# Fitting a nanobody to a subtilisin inhibitor domain, swap by swap

A surface built from strands and bordered by loops poses a chemical problem when its greasy and polar groups lie side by side. A binder has to cover leucine, tryptophan and proline while leaving nearby hydroxyls and backbone groups with either water or a hydrogen-bond partner. Our target, a subtilisin inhibitor domain-containing protein from Streptosporangiales, offers such a site, and our binder is a nanobody (VHH). Every structure and binding effect here is computed, not measured.

Target sequence: MHVSRAVRWAVAAAALVPLTAVPAAADPRPTGPEGAYLLMVVPVGEPAPERSASLWCGPDGGAHPAATNACDQLRKVSGRIGALAEQPGPCTLEYRPVRVTADGHWRGAPRHFDRVYPNRCAAVRGTGGALFAF

Starting nanobody: QLQLVESGGGLVQAGGSLRLSCTASGFGFESGWFRQGPGKEREFVASIEGLGGSTYYADSVKGRFTISRDNAKNTLYLQMNSLKSEDTAVYYCAAFVLWSGGRLRVDTYWGKGTRVTVSS

Structure prediction before any mutation:
Amino acid sequence: MHVSRAVRWAVAAAALVPLTAVPAAADPRPTGPEGAYLLMVVPVGEPAPERSASLWCGPDGGAHPAATNACDQLRKVSGRIGALAEQPGPCTLEYRPVRVTADGHWRGAPRHFDRVYPNRCAAVRGTGGALFAF
Amino acid sequence: QLQLVESGGGLVQAGGSLRLSCTASGFGFESGWFRQGPGKEREFVASIEGLGGSTYYADSVKGRFTISRDNAKNTLYLQMNSLKSEDTAVYYCAAFVLWSGGRLRVDTYWGKGTRVTVSS
Repeated sequence: MHVSRAVRWAVAAAALVPLTAVPAAADPRPTGPEGAYLLMVVPVGEPAPERSASLWCGPDGGAHPAATNACDQLRKVSGRIGALAEQPGPCTLEYRPVRVTADGHWRGAPRHFDRVYPNRCAAVRGTGGALFAF
Repeated sequence: QLQLVESGGGLVQAGGSLRLSCTASGFGFESGWFRQGPGKEREFVASIEGLGGSTYYADSVKGRFTISRDNAKNTLYLQMNSLKSEDTAVYYCAAFVLWSGGRLRVDTYWGKGTRVTVSS
């Protein structure tokens, strides 16, 4: 059935299936984005600068350089960073540990992630290849 | 509690300009604009960081829209130039707020929106 059929049925269906039948005067304020995080990559045990990025999902944006890719991965796991599939591939065995954290919410539920990885490559790949790649 | 109030929406012809304002008691870590067009999902428009003033834009508005803050007036602006019919939407002000009462926590706040209609 075509969308134009809904228009032709409007006289009979306007009271029954109205695309314009919104609750009267309801406040349509959005609840905010589907998800929002502050992401941090913090070198451990050496004097190197930490890195951070904001990430908005649904709609996707913020300071994160690959927001849509990161948000697409998070949508598959309802914002649960610990459930992200690891990205396959090699990393060096160099021990330059980083602590990665995420603090935020997904569909109103609080989300927190805090893990130390043996190096940046492991942190990036261990969380799907995009989320901490900044 | 943070309240955000948008203003400056209205009817404007394609190619025209409009400036949206959002007032609040504060904007926190990052603040910005979302929009929702008729029959469309909400989309991110632009954001600006409170410290340093770095700005971020959706591809669809880059070069046409400019986000800015006036901290003395607690006001966030969106200057919209070269408006197109696809810019027709309700525009929502939003804030990304950090607070640390033990564990770092992120909250988001939003306003009621202001309607922009771009006629051809």

Numbering runs sequentially along each chain and follows no antibody scheme. In the starting model, the binder's Phe34, Ala94, Phe96 and Thr108 gather around target Trp56, while its Phe29 and Leu98 cover target Leu38. Binder Glu30 forms a hydrogen bond with target Ser54. At each step, a script makes swaps in the current lead, meaning the best design so far.

## Step 1: Glutamate 49 to tyrosine

Introduced into the starting design, glutamate 49 to tyrosine produces a predicted loss in binding. Binder Glu49 only grazes target Ala63, so little direct contact is at stake, yet the variant cannot be placed on the target with confidence. The larger ring may be hard to accommodate among these neighbours. The starting design remains the current lead.

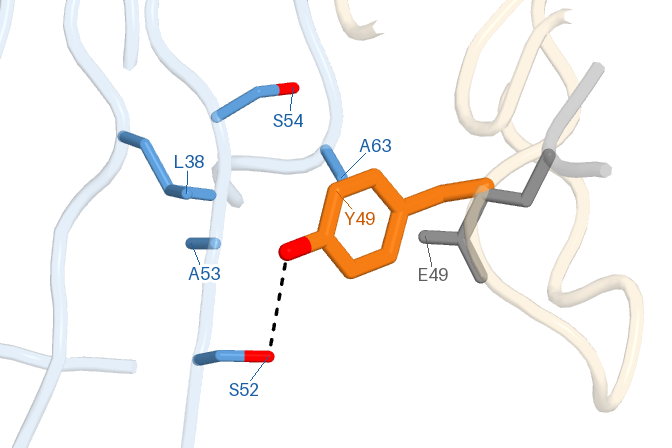
Glutamate 49 to tyrosine, with the old side chain in gray, the new one in orange, and target Leu38, Ser52, Ala53, Ser54 and Ala63 in blue. Throughout, dashed lines are the polar contacts of just the one model drawn; the text goes by what most predictions agree on, which may be fewer bonds.

## Step 2: Glutamate 49 to methionine and aspartate 107 to tyrosine

The variant with glutamate 49 to methionine and aspartate 107 to tyrosine is predicted to bind worse. Both binder acids make marginal contact, Glu49 with target Ala63 and Asp107 with target His105. The swaps remove negative charge and add hydrophobic bulk, but no reliable complex emerges to show which matters. Neither is kept.

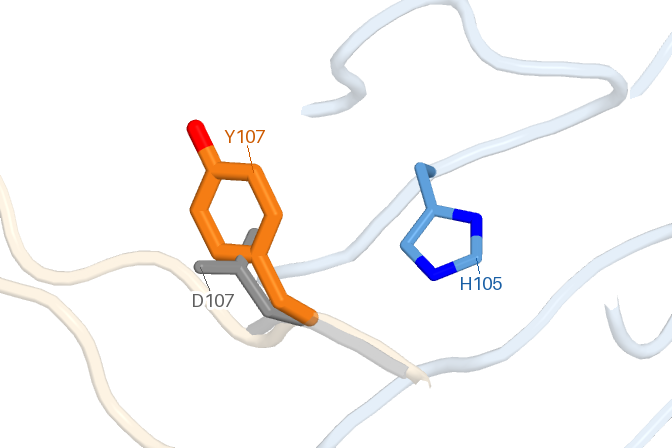
Aspartate 107 to tyrosine near target His105, with the variant laid onto the earlier design's pose.

## Step 3: Leucine 104 to isoleucine

Predicted binding after leucine 104 to isoleucine is stronger. Both side chains rest against target Asp103, so no new partner explains the gain. Isoleucine is the same size as leucine but branches closer to the backbone, which may steady this stretch of the binder's loop. Ile104 joins the current lead.

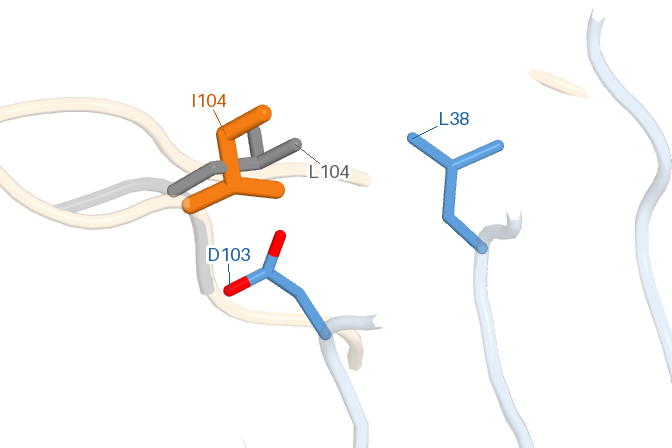
Leucine 104 to isoleucine, with target Leu38 and Asp103.

## Step 4: Threonine 108 to valine

In the current lead, threonine 108 to valine produces a large loss in computed binding. Binder Thr108 sits against target Pro33 and Trp56, whereas the variant has no dependable placement. Valine nearly copies threonine's shape, with a methyl in place of the hydroxyl. That suggests the hydroxyl matters, although it shows no hydrogen bond to the target. Threonine stays.

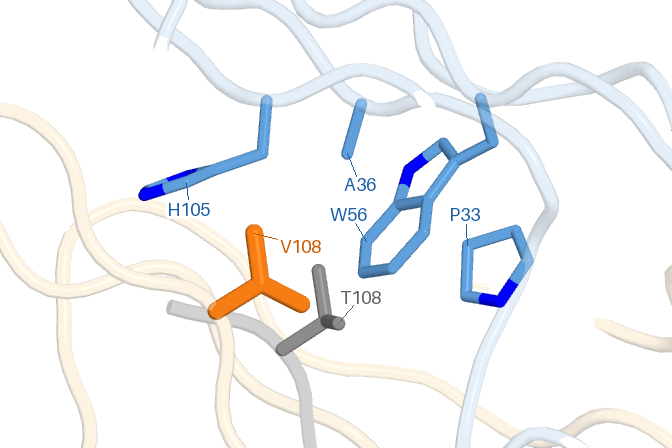
Threonine 108 to valine, with target Pro33, Ala36, Trp56 and His105.

## Step 5: Glutamate 49 to tyrosine and threonine 108 to valine

Combine glutamate 49 to tyrosine with threonine 108 to valine, and the variant is expected to bind far worse. In the current lead, Glu49 brushes target Ala63 and Thr108 meets target Pro33 and Trp56. With the swaps, the binding geometry becomes uncertain. Each has already lost separately, and pairing them brings no rescue, so both are dropped.

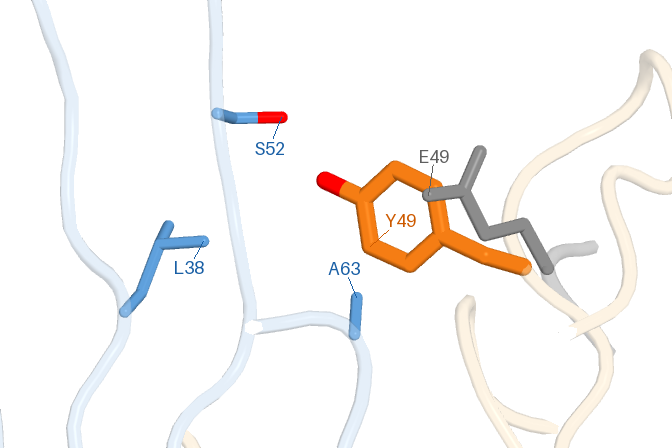
Glutamate 49 to tyrosine, overlaid on the earlier design's pose, with target Leu38, Ser52 and Ala63.

## Step 6: Arginine 105 to serine

Modelled binding after arginine 105 to serine is much weaker. Binder Arg105 has no lasting contact with the target, and the variant yields no trustworthy complex, so contacts do not explain the loss. The long, charged side chain may help organize the binder's own loop. Arginine is retained.

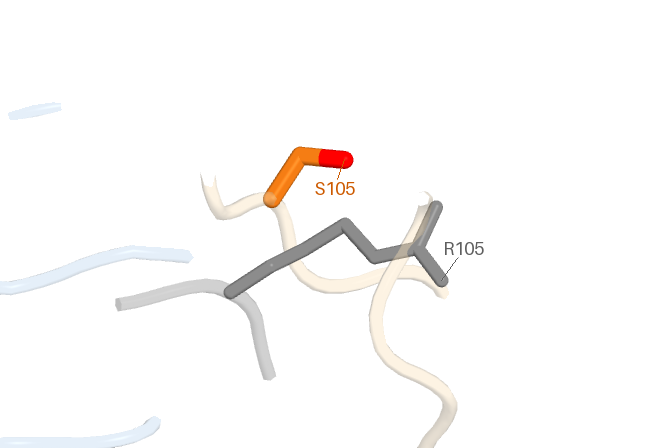
Arginine 105 to serine, with no target residue close enough to draw.

## Step 7: Glycine 101 to serine

Introduced into the current lead, glycine 101 to serine produces a predicted gain in binding. Neither residue touches the target consistently, so the contacts are again silent. Glycine allows unusual backbone freedom, and serine may narrow the loop's choices toward a shape that fits. Ser101 is carried forward with Ile104.

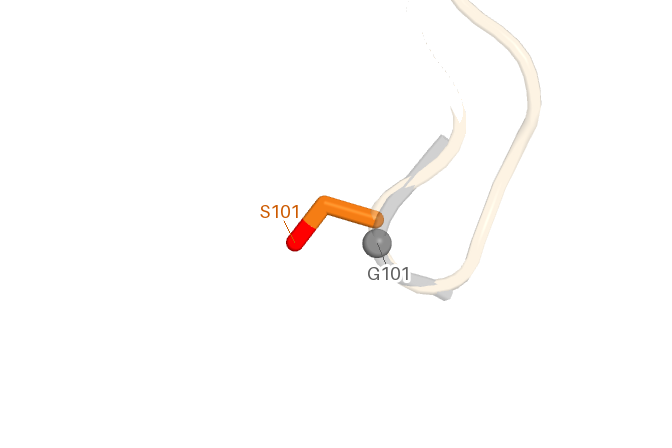
Glycine 101 to serine, with no target residue near enough to appear.

## Step 8: Phenylalanine 96 to tyrosine and valine 106 to glycine

With phenylalanine 96 to tyrosine and valine 106 to glycine, the variant is predicted to bind far worse. Binder Phe96 nestles among target Tyr37, Leu38, Ser54 and Trp56, and binder Val106 lies against target Gly104. The variant finds no convincing fit. Burying a new hydroxyl could be costly, as could removing valine's packing and loosening the backbone, but this step cannot separate those effects. Both swaps are discarded.

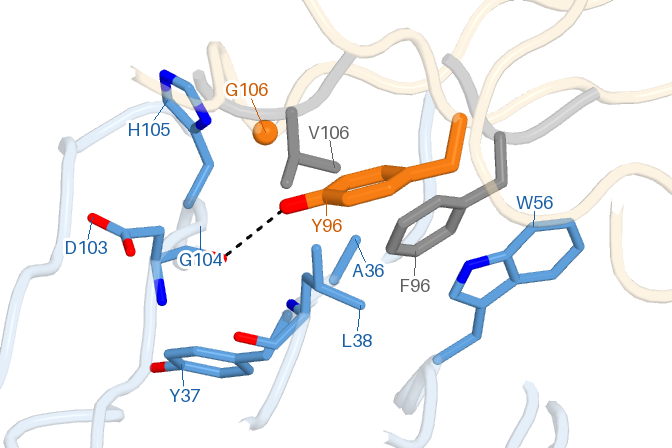
Phenylalanine 96 to tyrosine and valine 106 to glycine, with target residues including Tyr37, Leu38, Trp56 and Gly104.

## Step 9: Arginine 103 to glycine and isoleucine 104 to leucine

Computed binding after arginine 103 to glycine and isoleucine 104 to leucine is much weaker. In the current lead's model, Arg103 leans on target His112, and Ile104 now reaches target Leu38 as well as Asp103. The variant's position is unresolved. One swap deletes a contacting side chain and the other reverses step 3, so both may contribute. The current lead stands.

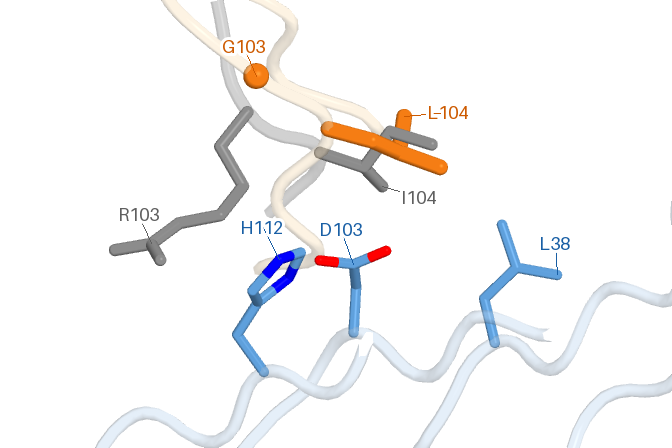
Arginine 103 to glycine and isoleucine 104 to leucine, with target Leu38, Asp103 and His112.

## Step 10: Threonine 108 to valine, with Ser101 present

Made in the current lead, threonine 108 to valine again produces a large predicted loss. Binder Thr108 still contacts target Pro33 and Trp56, and the valine variant still lacks a reliable placement. The repeat supports the inference that threonine offers something beyond its shape, and the swap is rejected.

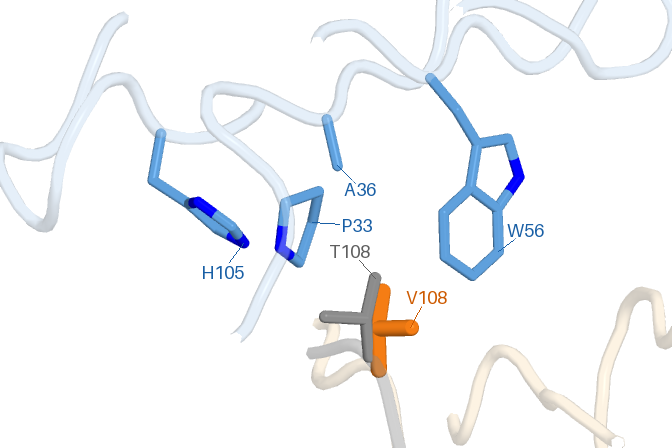
Threonine 108 to valine, superimposed on the earlier design's pose, with target Pro33, Ala36, Trp56 and His105.

## Step 11: Tyrosine 56 to methionine and phenylalanine 96 to leucine

The variant carrying tyrosine 56 to methionine and phenylalanine 96 to leucine is modelled as binding far worse. Binder Met56 keeps tyrosine's contact with target Ala63 and adds target Gly62. Binder Leu96, however, only skims target Tyr37, Leu38, Ser54 and Trp56, where phenylalanine fits closely.

Elsewhere, binder Val106 gains target Asp103, but binder Thr108 loses target Pro33 and binder Trp110 loses target Pro59. Leucine's failure to replace a broad, flat ring is a plausible cause, though neither swap is tested alone. Neither is kept.

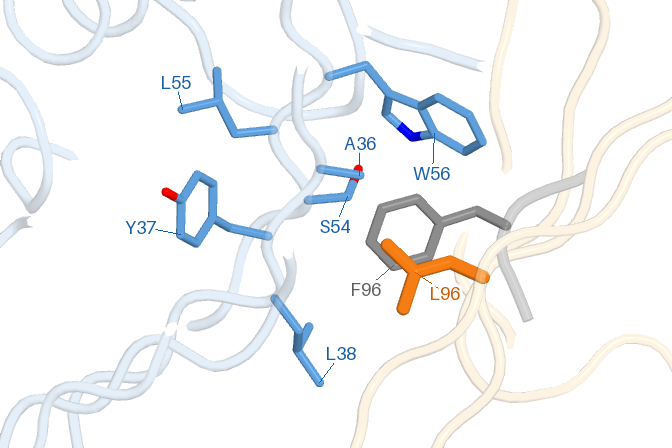
Phenylalanine 96 to leucine, with target residues including Tyr37, Leu38, Ser54 and Trp56.

## Step 12: Glutamate 49 to tyrosine and tyrosine 56 to phenylalanine

Predicted binding after glutamate 49 to tyrosine and tyrosine 56 to phenylalanine is stronger. Where binder Glu49 scarcely reaches target Ala63, Tyr49 lies across target Ser52, Ala53, Ser54 and Ala63, hydrogen-bonding to Ser52 and the backbone of Ala53. Tyrosine suits such a patch because its ring can cover small residues while its hydroxyl meets polar groups. Binder Phe56 preserves the contact with target Ala63, and binder Glu30 gains hydrogen bonds to target Trp56 and the backbone of target Ala63.

Compare step 1, where the same tyrosine loses. Removing the hydroxyl at binder position 56 may let Tyr49 settle, but Ile104 and Ser101 have also arrived since then, so no single swap can take the credit. Both new swaps enter the current lead.

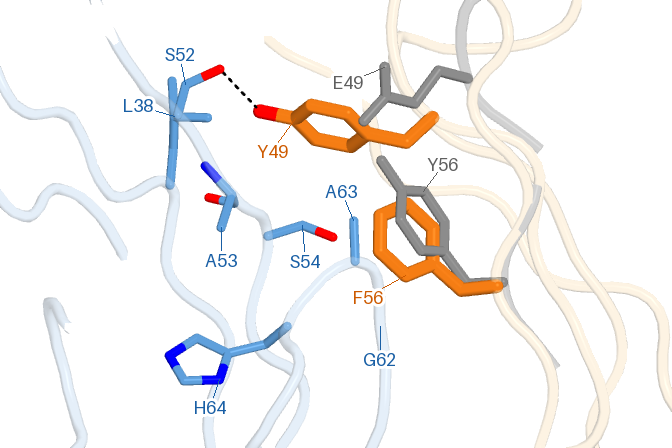
Glutamate 49 to tyrosine and tyrosine 56 to phenylalanine, with target residues including Ser52, Ala53, Ser54 and Ala63.

## Step 13: Serine 47 to arginine

Introduced into the current lead, serine 47 to arginine produces a large loss in expected binding. Binder Ser47 lightly touches target Gly62 and Ala63, and the variant cannot be positioned reliably. A light contact need not mean spare room, and arginine may simply be too large. Serine stays.

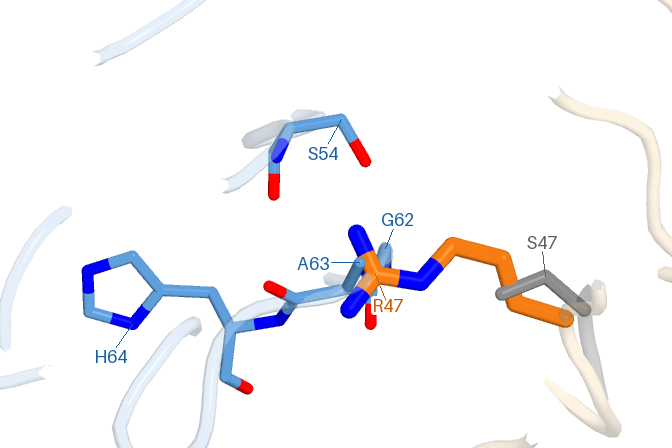
Serine 47 to arginine, laid onto the earlier design's pose, with target Ser54, Gly62, Ala63 and His64.

## Step 14: Threonine 108 to tryptophan

The threonine 108 to tryptophan variant is predicted to bind far worse. Threonine's fit against target Pro33 and Trp56 gives way to an uncertain complex. The large ring may crowd the site, but size cannot explain why valine also loses. Together, the results suggest a need for something both small and polar, and binder Thr108 remains.

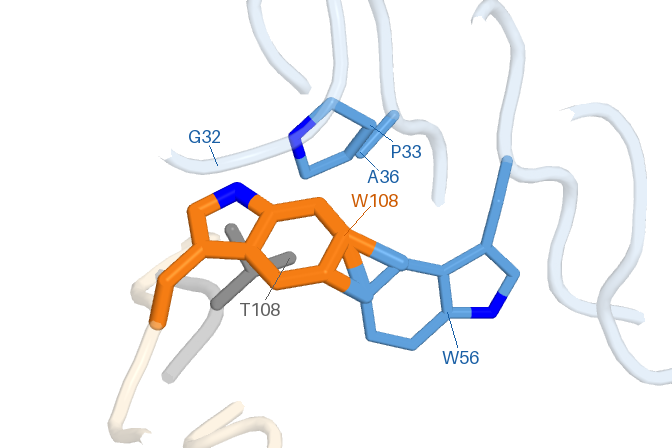
Threonine 108 to tryptophan, with target Gly32, Pro33, Ala36 and Trp56.

## Step 15: Leucine 98 to phenylalanine

Modelled binding after leucine 98 to phenylalanine is much weaker. Either side chain contacts target Leu38, so look to the neighbours. Binder Phe96 gains target Ala36, and binder Trp110 gains a hydrogen bond to the backbone of target Thr31. Meanwhile, binder Arg103 loses target His112 and binder Ile104 loses target Leu38. The bigger ring may displace the loop at a cost the new contacts do not repay. Leucine is retained.

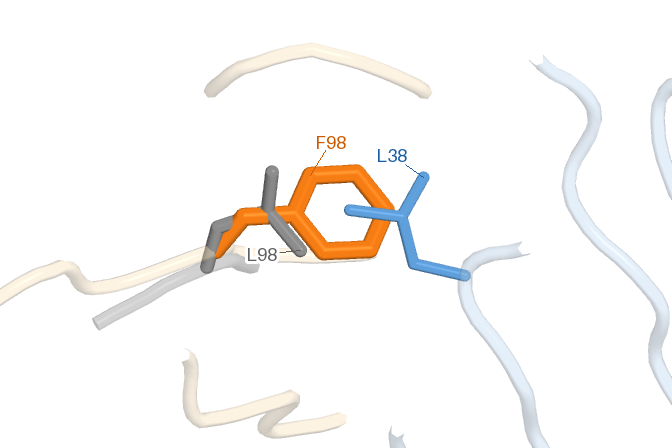
Leucine 98 to phenylalanine, beside target Leu38.

## Step 16: Serine 47 to leucine

In the current lead, serine 47 to leucine produces a large predicted loss. Serine just reaches target Gly62 and Ala63, while the variant has no credible binding geometry. Since neutral leucine and charged arginine both fail, added bulk or the missing hydroxyl is a likelier cause than charge. The swap is dropped.

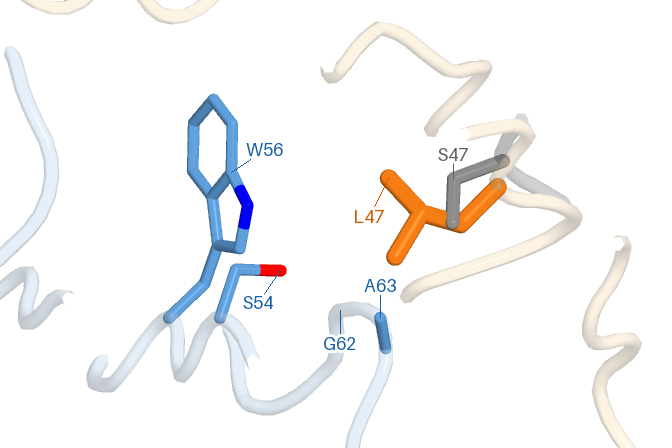
Serine 47 to leucine, overlaid on the earlier design's pose, with target Ser54, Trp56, Gly62 and Ala63.

## What this target wants from a binder

The best design comes from step 12 and carries glutamate 49 to tyrosine, tyrosine 56 to phenylalanine, glycine 101 to serine and leucine 104 to isoleucine. It is predicted to bind far better than the start, with moderate confidence in the modelled interface.

Final nanobody: QLQLVESGGGLVQAGGSLRLSCTASGFGFESGWFRQGPGKEREFVASIYGLGGSTFYADSVKGRFTISRDNAKNTLYLQMNSLKSEDTAVYYCAAFVLWSSGRIRVDTYWGKGTRVTVSS

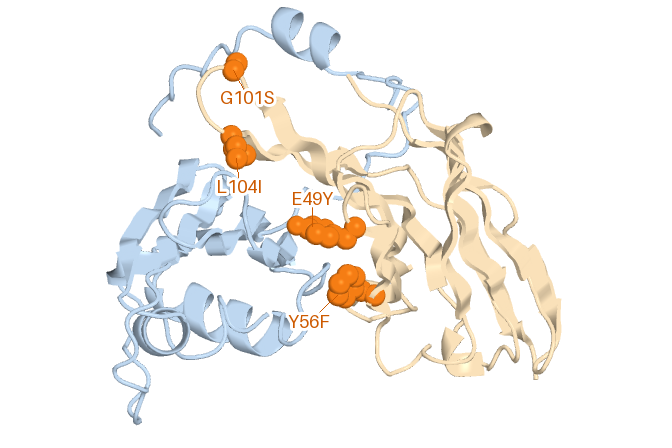
The whole final complex, with the target in pale blue, the binder in pale orange and the side chains that differ from the start as orange spheres.

The predictions favor a closely fitted hydrophobic cover over target Leu38 and Trp56. Binder Phe96 spans both, with the binder's Phe29, Leu98 and Ile104 around the leucine and its Phe34, Ala94 and Trp110 around the tryptophan. Small, polar Thr108 completes that side of the binder. For the target's Ser52 to Ser54 strand and nearby Ala63, they favor rings combined with hydrogen bonding: binder Tyr49 together with Phe56, supported by Glu30.

In the binder's long loop, the predictions favor Ser101 and Arg105, although neither holds the target directly, along with Ile104 and, less certainly, Arg103 against target His112. They disfavor bulky residues at binder position 47, phenylalanine at 98, and valine or tryptophan at 108. Replacing binder Phe96 or putting glycine at 103 or 106 also looks risky, though that evidence comes only from paired swaps.